# Nanobody substitutions against a bacterial DUF4375 protein

The nanobody covers a mostly helical surface of a bacterial DUF4375 domain-containing protein, where a hydrophobic patch lies among acidic side chains.

Target sequence: MITESTIERVLARLESGRDDFAVEIQDFAEAQPFLMSYLTNEETEAFTEEEREFLLFGALVIYQSVTDQLVEPGVADVAQISAAEEANYVILQGTKGNFRDRLTPFFEQSPQEDLLAFVEDMLVADEEDAITKEGREPLFVTLKTVVDVLT

Starting nanobody: EVQLVESGGGLVRAGGSLRLSCAASLRIQNLPGVTMGWFRQDPGKEREFVAAILLFLSTTSYPDSVKGRFTISKDNARNAVYLQMNNLKPEDTAVYYCAVSYKSSRDPADYKYWGQGTQVTVSS

In silico complex, binder last:
């Protein structure tokens, strides 16, 4: 289980001294090429430009938290990614209410509570309204899929 | 607090080129949504969107009036953003402002920090 302290350490490292994330993004893409393809495919074109940026940033934090606290995960293949995404949409389809209400089953069914809290906070605490209300649920499912295949 | 200082403006003949620079006093982290933009303003009019760059992935945006002639870019080492303006026309005459927003936008109301502006004058 990835801890809050690990996530905070990764966030502090990413935010404290870098002018760009080119090295970190390249390292992630080399380690997880099918996940990178999943995050940048034609289906993500429905997201706004900044939603795609939050998606890549969230995935980078998840990946680095796993490698910081655990061992390097194996390469997630297309079948694993597709199966995880399908399972997450089945959960979402069974939910009702506002965005936070719809996340409850994800938290109940996953051991990765702190990673899911990070994703939720990123999508909800957007004071600048950079993330659309329509994008919140698909962005959550996409990042939950990243959590599933890397942990 | 971010302070922005534009430079590189001046007088140029139509068809010429200028490169504007925007230096930030504090490092602007290339986090998602963080946007630097260029706007211009004619006397008596509202500020007009000219160019933007989303800093995380360097995604750029331009209105049709300048597309193909103007290019926005960033220099992380110098903590600066540039506007390369080619094939300048008299209608490009304006005060050019650099600005920062924490979300992608072409609307000047969404930009939080502004420079003092630099004059660009294009003579016929």
């Amino acid at each position: 289980m990835i801890t809050e302290s690990t996530i905070e350490r990764v966030l502090a490292r990413l935010e404290s001294g870098r002018d760009d994330f080119a090295v970190e993004i390249q390292d992630f893409a080399e380690a997880q090429p099918f996940l990178m393809s999943y995050l940048t495919n034609e289906e993500t074109e429905a997201f706004t430009e900044e939603e795609r940026e939050f998606l890549l940033f969230g995935a980078l934090v998840i990946y680095q938290s796993v490698t910081d606290q655990l061992v390097e995960p194996g390469v997630a293949d297309v079948a694993q990614i597709s199966a995880a995404e399908e399972a997450n949409y089945v959960i979402l389809q069974g939910t009702k209410g506002n965005f936070r209400d719809r996340l409850t089953p994800f938290f109940e069914q996953s051991p990765q509570e702190d990673l899911l809290a990070f994703v939720e906070d990123m999508l909800v605490a957007d004071e600048e309204d950079a993330i659309t209300k329509e994008g919140r649920e698909p962005l959550f499912v996409t990042l939950k899929t990243v959590v599933d295949v890397l942990t | 607090e971010v302070q922005l200082v534009e430079s590189g403006g001046g007088l140029v003949r139509a068809g010429g080129s200028l490169r504007l620079s925007c230096a930030a006093s504090l490092r602007i982290q290339n986090l998602p949504g963080v946007t630097m933009g260029w706007f211009r303003q004619d006397p008596g009019k509202e500020r007009e969107f000219v160019a933007a760059i989303l800093l995380f992935l360097s995604t750029t945006s331009y209105p049709d009036s300048v597309k193909g002639r103007f290019t926005i870019s960033k220099d992380n080492a110098r903590n600066a953003v540039y506007l390369q303006m080619n094939n300048l026309k008299p209608e490009d005459t304006a005060v050019y402002y650099c600005a920062v927003s924490y979300k992608s936008s072409r609307d000047p109301a969404d930009y939080k920090y502004w420079g003092q502006g630099t004059q660009v004058t294009v003579s016929s």

Numbering is sequential along each chain. The structures are models, and every effect on binding is a computed judgment rather than a measurement.

The target's patch comprises F21, I25, F54, L56 and F57, flanked by E49, E50 and E53 and by acidic loops. The starting nanobody meets it mainly with P32 in CDR1 and F56 in CDR2, while CDR3 reaches target E50 and E128. Each mutant is built on the running best and compared with it.

## Y102F

Y102F ranks lower than the starting design. Binder Y102, in CDR3, rests against target E128. Without its hydroxyl the nanobody has no reliable pose, which the original contact does not explain.

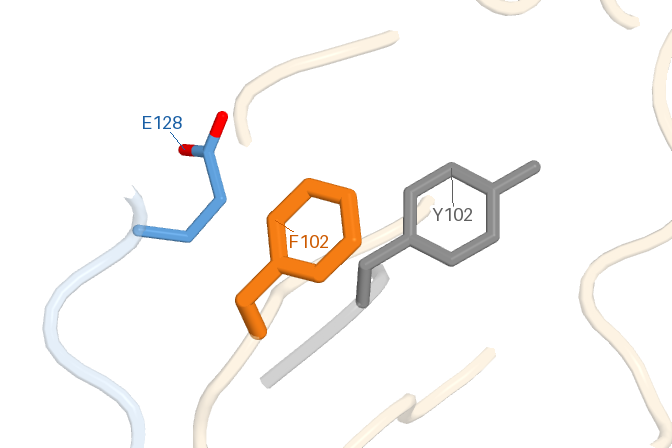
Y102F near target E128, with the old side chain gray, the new one orange and target residues blue. Dashes in these pictures mark polar contacts in a single prediction; the text goes by what most predictions agree on, which may be fewer bonds.

## F56Y

F56Y is computed to be strongly unfavorable. Binder F56 nestles among target F21, I25, E53, L56 and F57, whereas the tyrosine mutant cannot be placed with confidence. This largely nonpolar site probably has little room for a hydroxyl, or no suitable partner for it.

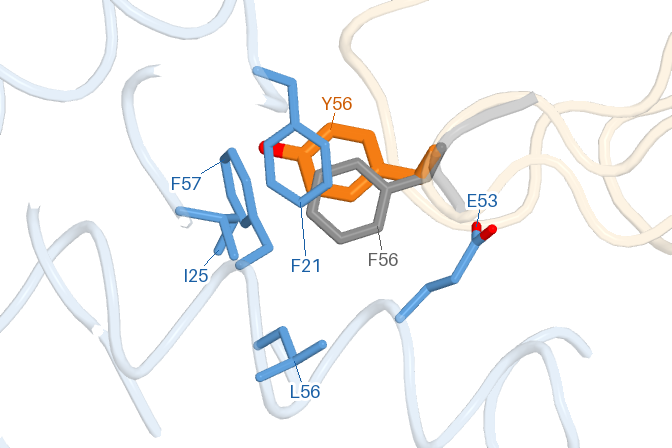
F56Y with target F21, I25, E53, L56 and F57.

## N30F/L54I

N30F/L54I ranks far lower. In the starting binder, N30 in CDR1 hydrogen-bonds to the backbone of target D19, and L54 in CDR2 lies against target E49 and E53. Phenylalanine cannot make that side-chain bond, and isoleucine branches closer to the backbone than leucine. The pose becomes uncertain, and either substitution could be responsible.

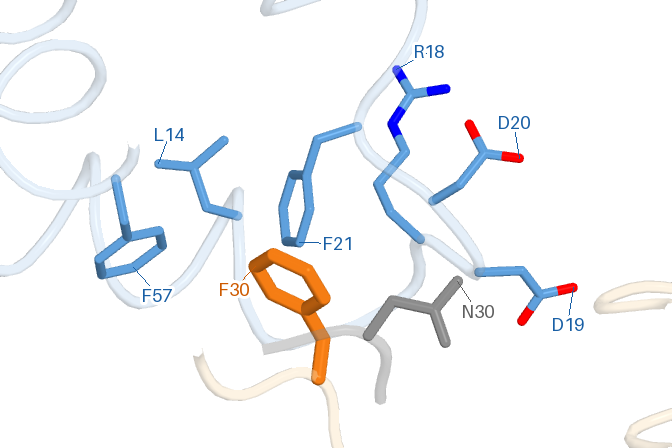
N30F, laid onto the earlier design's pose, with target L14, R18, D19, D20, F21 and F57.

## N30G/L57S

A large destabilization is predicted for N30G/L57S, with no dependable binding arrangement. Glycine removes the binder's amide near target D19, while serine shortens the CDR2 side chain that leans on target E53. Lost contact or a looser CDR1 could each contribute.

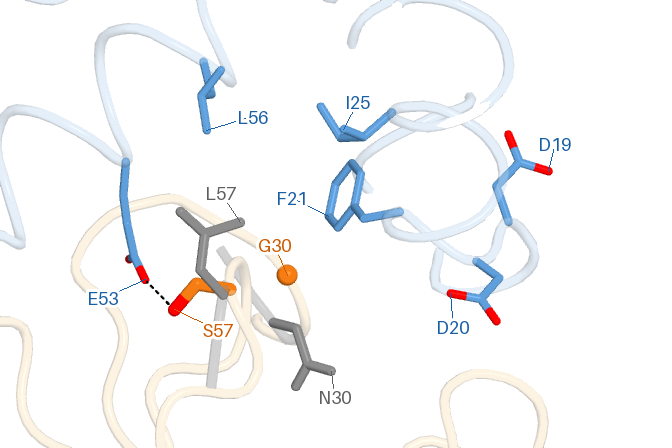
L57S and N30G with target D19, D20, F21, I25, E53 and L56.

## P32A

P32A is predicted to destabilize the complex greatly. Binder P32 sits against target E53, F54 and F57, and with alanine the docking is unresolved. The proline ring likely both supplies nonpolar surface and holds CDR1 in shape.

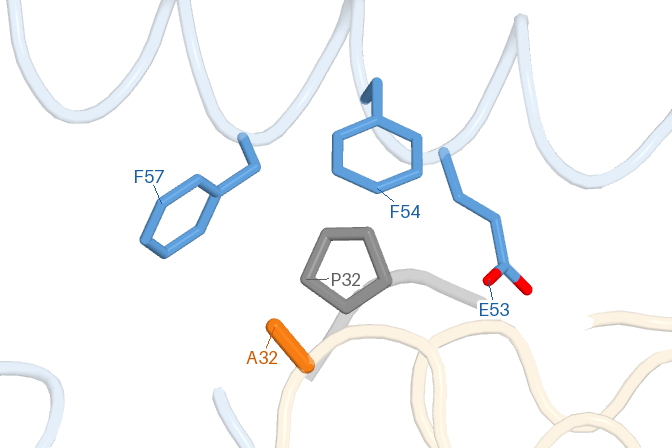
P32A, laid onto the earlier design's pose, with target E53, F54 and F57.

## L54R

L54R is computed to be favorable and becomes the running best. Where leucine only rests against target E49 and E53, arginine keeps the packing on E49 and forms salt bridges with E49, E50 and E53. Binder S104 also gains a hydrogen bond to target E49, while binder L57 leaves target E53. A long, positive side chain appears well matched to this glutamate cluster.

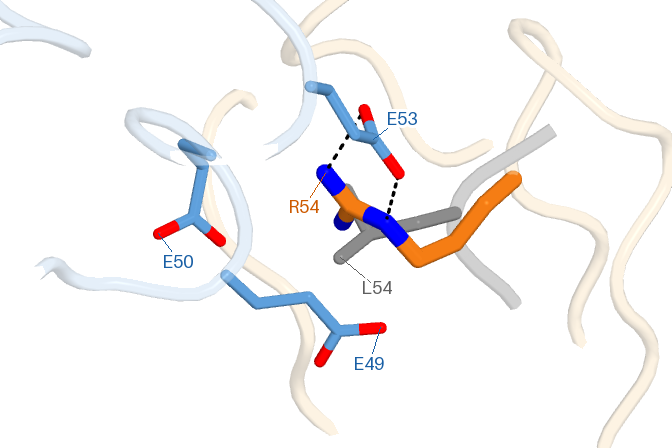
L54R with target E49, E50 and E53.

## Q29G/L31R

Q29G/L31R ranks higher, and both CDR1 substitutions are carried forward. Binder Q29 packs against target E15 and hydrogen-bonds to its backbone, whereas glycine only grazes it. Binder L31 is by now only in slight contact with target E53, and arginine finds no consistent partner. Binder N30 also loses its packing against target D20.

These contacts do not account for the gain. Loop flexibility or added positive charge near an acidic surface might help.

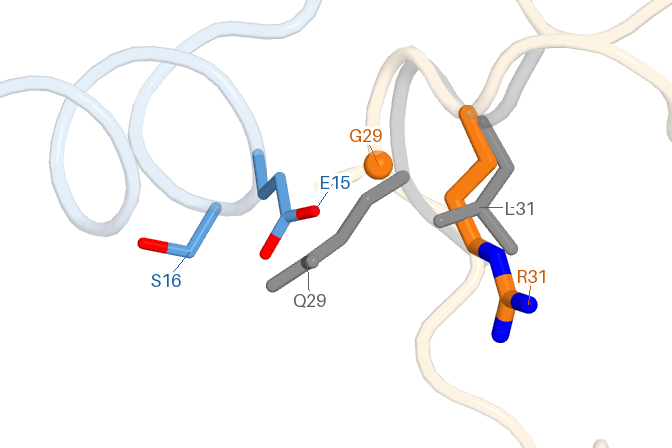
Q29G and L31R with target E15 and S16.

## P32V/L57I

P32V/L57I is computed to be unfavorable. Valine keeps the proline's contacts with target E53, F54 and F57, and binder residue 57 moves from target I25 to A22. Binder F56 gains packing on target I25 and a backbone hydrogen bond with F21, and binder S58 bonds to target D20. Added contacts thus need not improve the prediction. Losing proline's rigidity may matter, though L57I could share the cost.

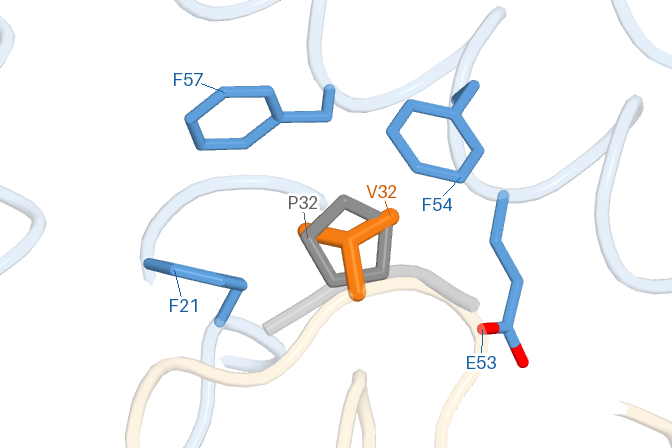
P32V with target F21, E53, F54 and F57.

## V34I/S58G

V34I/S58G ranks about level with the running best and is not kept. Either side chain at CDR1 position 34 just brushes target E53, and glycine in CDR2 drops the faint contact of S58 with target D19. Binder N30 gains a hydrogen bond to the target's L14 backbone, while binder R54 loses packing on target E49. Both substituted positions seem peripheral.

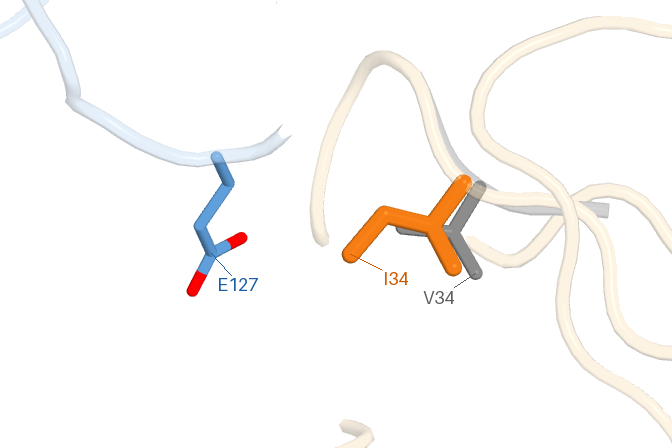
V34I with target E127.

## V34I/R54G

V34I/R54G is predicted to destabilize the complex severely. Neither new residue holds a contact. The binder's salt bridges to target E49, E50 and E53 disappear, as does the bond from binder S104 to E49. Binder R27 gains packing and a salt bridge with target E15, and binder S58 bonds to the target's D19 backbone, apparently without compensating. Since V34I appears in the preceding neutral mutant, R54G is the likelier cause.

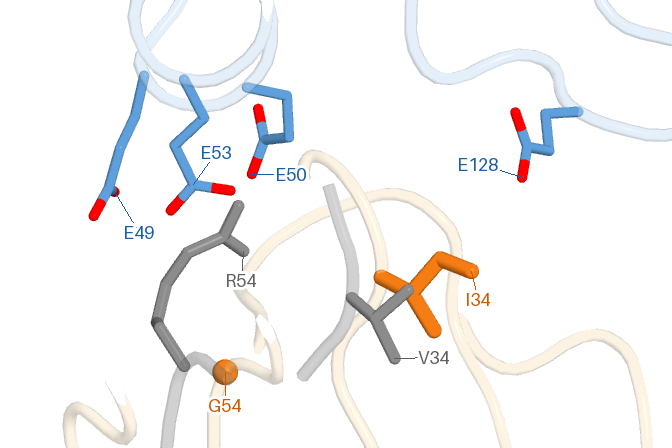
R54G and V34I with target E49, E50, E53 and E128.

## G33L/K103R/K112R

G33L/K103R/K112R ranks far below the running best. Binder G33 hydrogen-bonds through its backbone to target E53, while leucine instead presses against E53, F54 and F57. The pose shifts, pulling binder P32 off target E53 and F54 and costing binder R54 its packing on target E49.

In CDR3, R103 trades the lysine's packing on target E50 for glancing contacts, and R112 skims target E128, where K112 has no steady partner at this stage. Crowding at position 33 is plausible but is not tested alone.

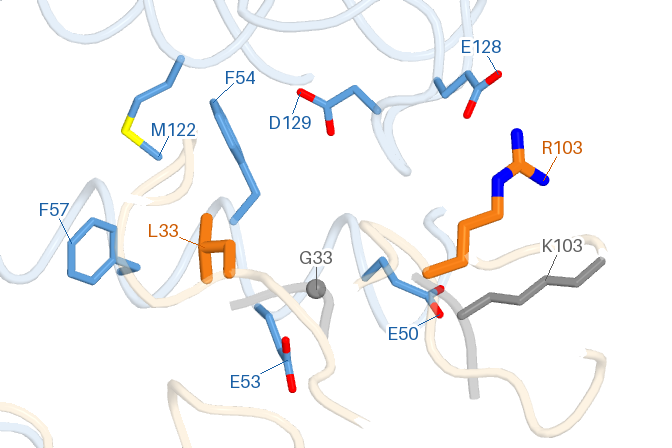
G33L and K103R with target E50, E53, F54, F57, M122, E128 and D129.

## G29R/S58T

G29R/S58T is computed to be highly unfavorable. Arginine restores the packing and backbone hydrogen bond at target E15 that glycine lacks. Threonine packs against target D20, where serine only grazes D19, and binder R27 gains a salt bridge to target E15. The contacts leave the drop unexplained, but extra positive charge in CDR1 is evidently no guarantee of a gain.

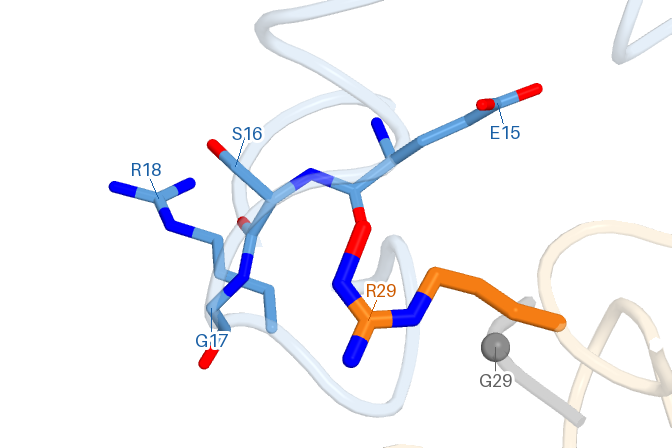
G29R with target E15, S16, G17 and R18.

## R54L

The reversion R54L ranks much lower. Leucine still packs against target E49 but gives up the salt bridges to E49, E50 and E53, and binder R27 gains a hydrogen bond to the target's E15 backbone. Together with L54R and the glycine mutant, this suggests that position 54 needs charge as well as bulk.

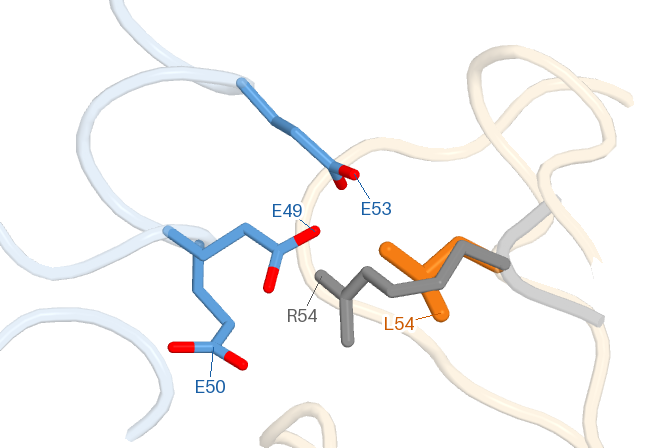
R54L with target E49, E50 and E53.

## N30M/P32R/F56L

For N30M/P32R/F56L, the prediction is a large destabilization and no trustworthy pose. Methionine replaces binder N30, which here bonds to the target's R18 backbone and packs against F21. Arginine puts a charge where binder P32 meets target F54 and F57, and leucine removes the binder's aromatic ring from the hydrophobic patch. Any of these could disrupt the fit.

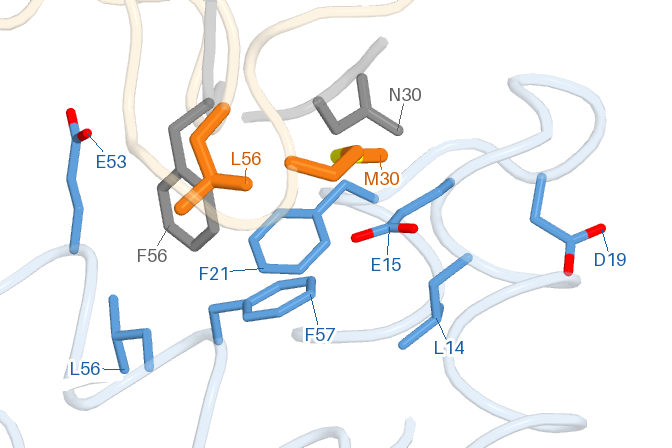
N30M and F56L with target L14, E15, D19, F21, E53, L56 and F57.

## S58G/Y102F/R106Y

S58G/Y102F/R106Y is predicted to stabilize the complex, and all three substitutions are kept. G58 loses the serine's slight contact with target D19, F102 packs against target E128 as tyrosine does, and CDR3 position 106 has no lasting contact before or after. Elsewhere, binder R31 gains a salt bridge with target D126, binder F56 regains target I25, and binder N30 moves from target F21 to E15.

No single substitution can be credited. Y102F alone ranks lower in the starting design, so its effect may depend on the surrounding sequence.

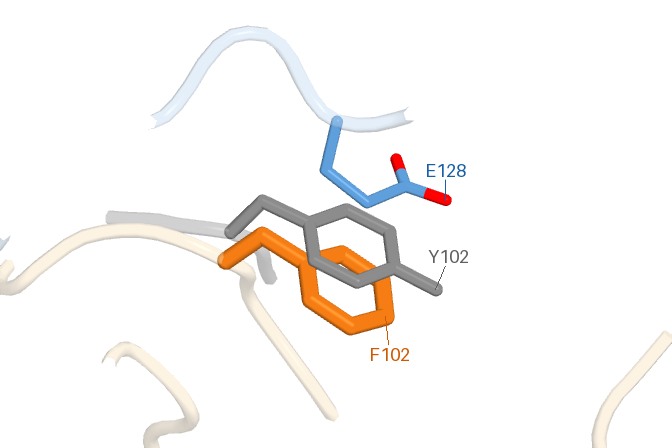
Y102F with target E128.

## The resulting design

The best design overall carries Q29G/L31R/L54R/S58G/Y102F/R106Y. It ranks far higher than the start and has a confidently predicted interface.

Final nanobody: EVQLVESGGGLVRAGGSLRLSCAASLRIGNRPGVTMGWFRQDPGKEREFVAAIRLFLGTTSYPDSVKGRFTISKDNARNAVYLQMNNLKPEDTAVYYCAVSFKSSYDPADYKYWGQGTQVTVSS

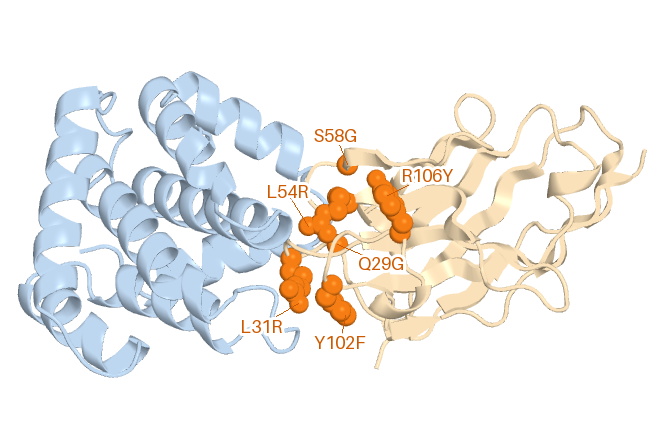
The whole final complex, with the target pale blue, the binder pale orange and side chains that differ from the start as orange spheres.

## What this target wants from a binder

The predictions favor a nonpolar core with a precisely placed positive charge beside it. Binder F56 supplies a plain aromatic ring to target F21, I25, L56 and F57, and binder P32 a compact, rigid ring against target F54 and F57. Arginine at binder position 54, facing target E49, E50 and E53, is the best-supported gain.

With less direct evidence, they favor glycine at binder position 33, whose backbone bonds to target E53, along with glycine at 29, asparagine at 30 and leucine at 57. At the rim, binder R31 and K112 pair with target D126 and E128, and binder S104 bonds to target E49 and E50.

The predictions argue against a hydroxyl on binder F56, replacing binder P32, an uncharged residue at 54 and, more tentatively, bulk at 33 or 29.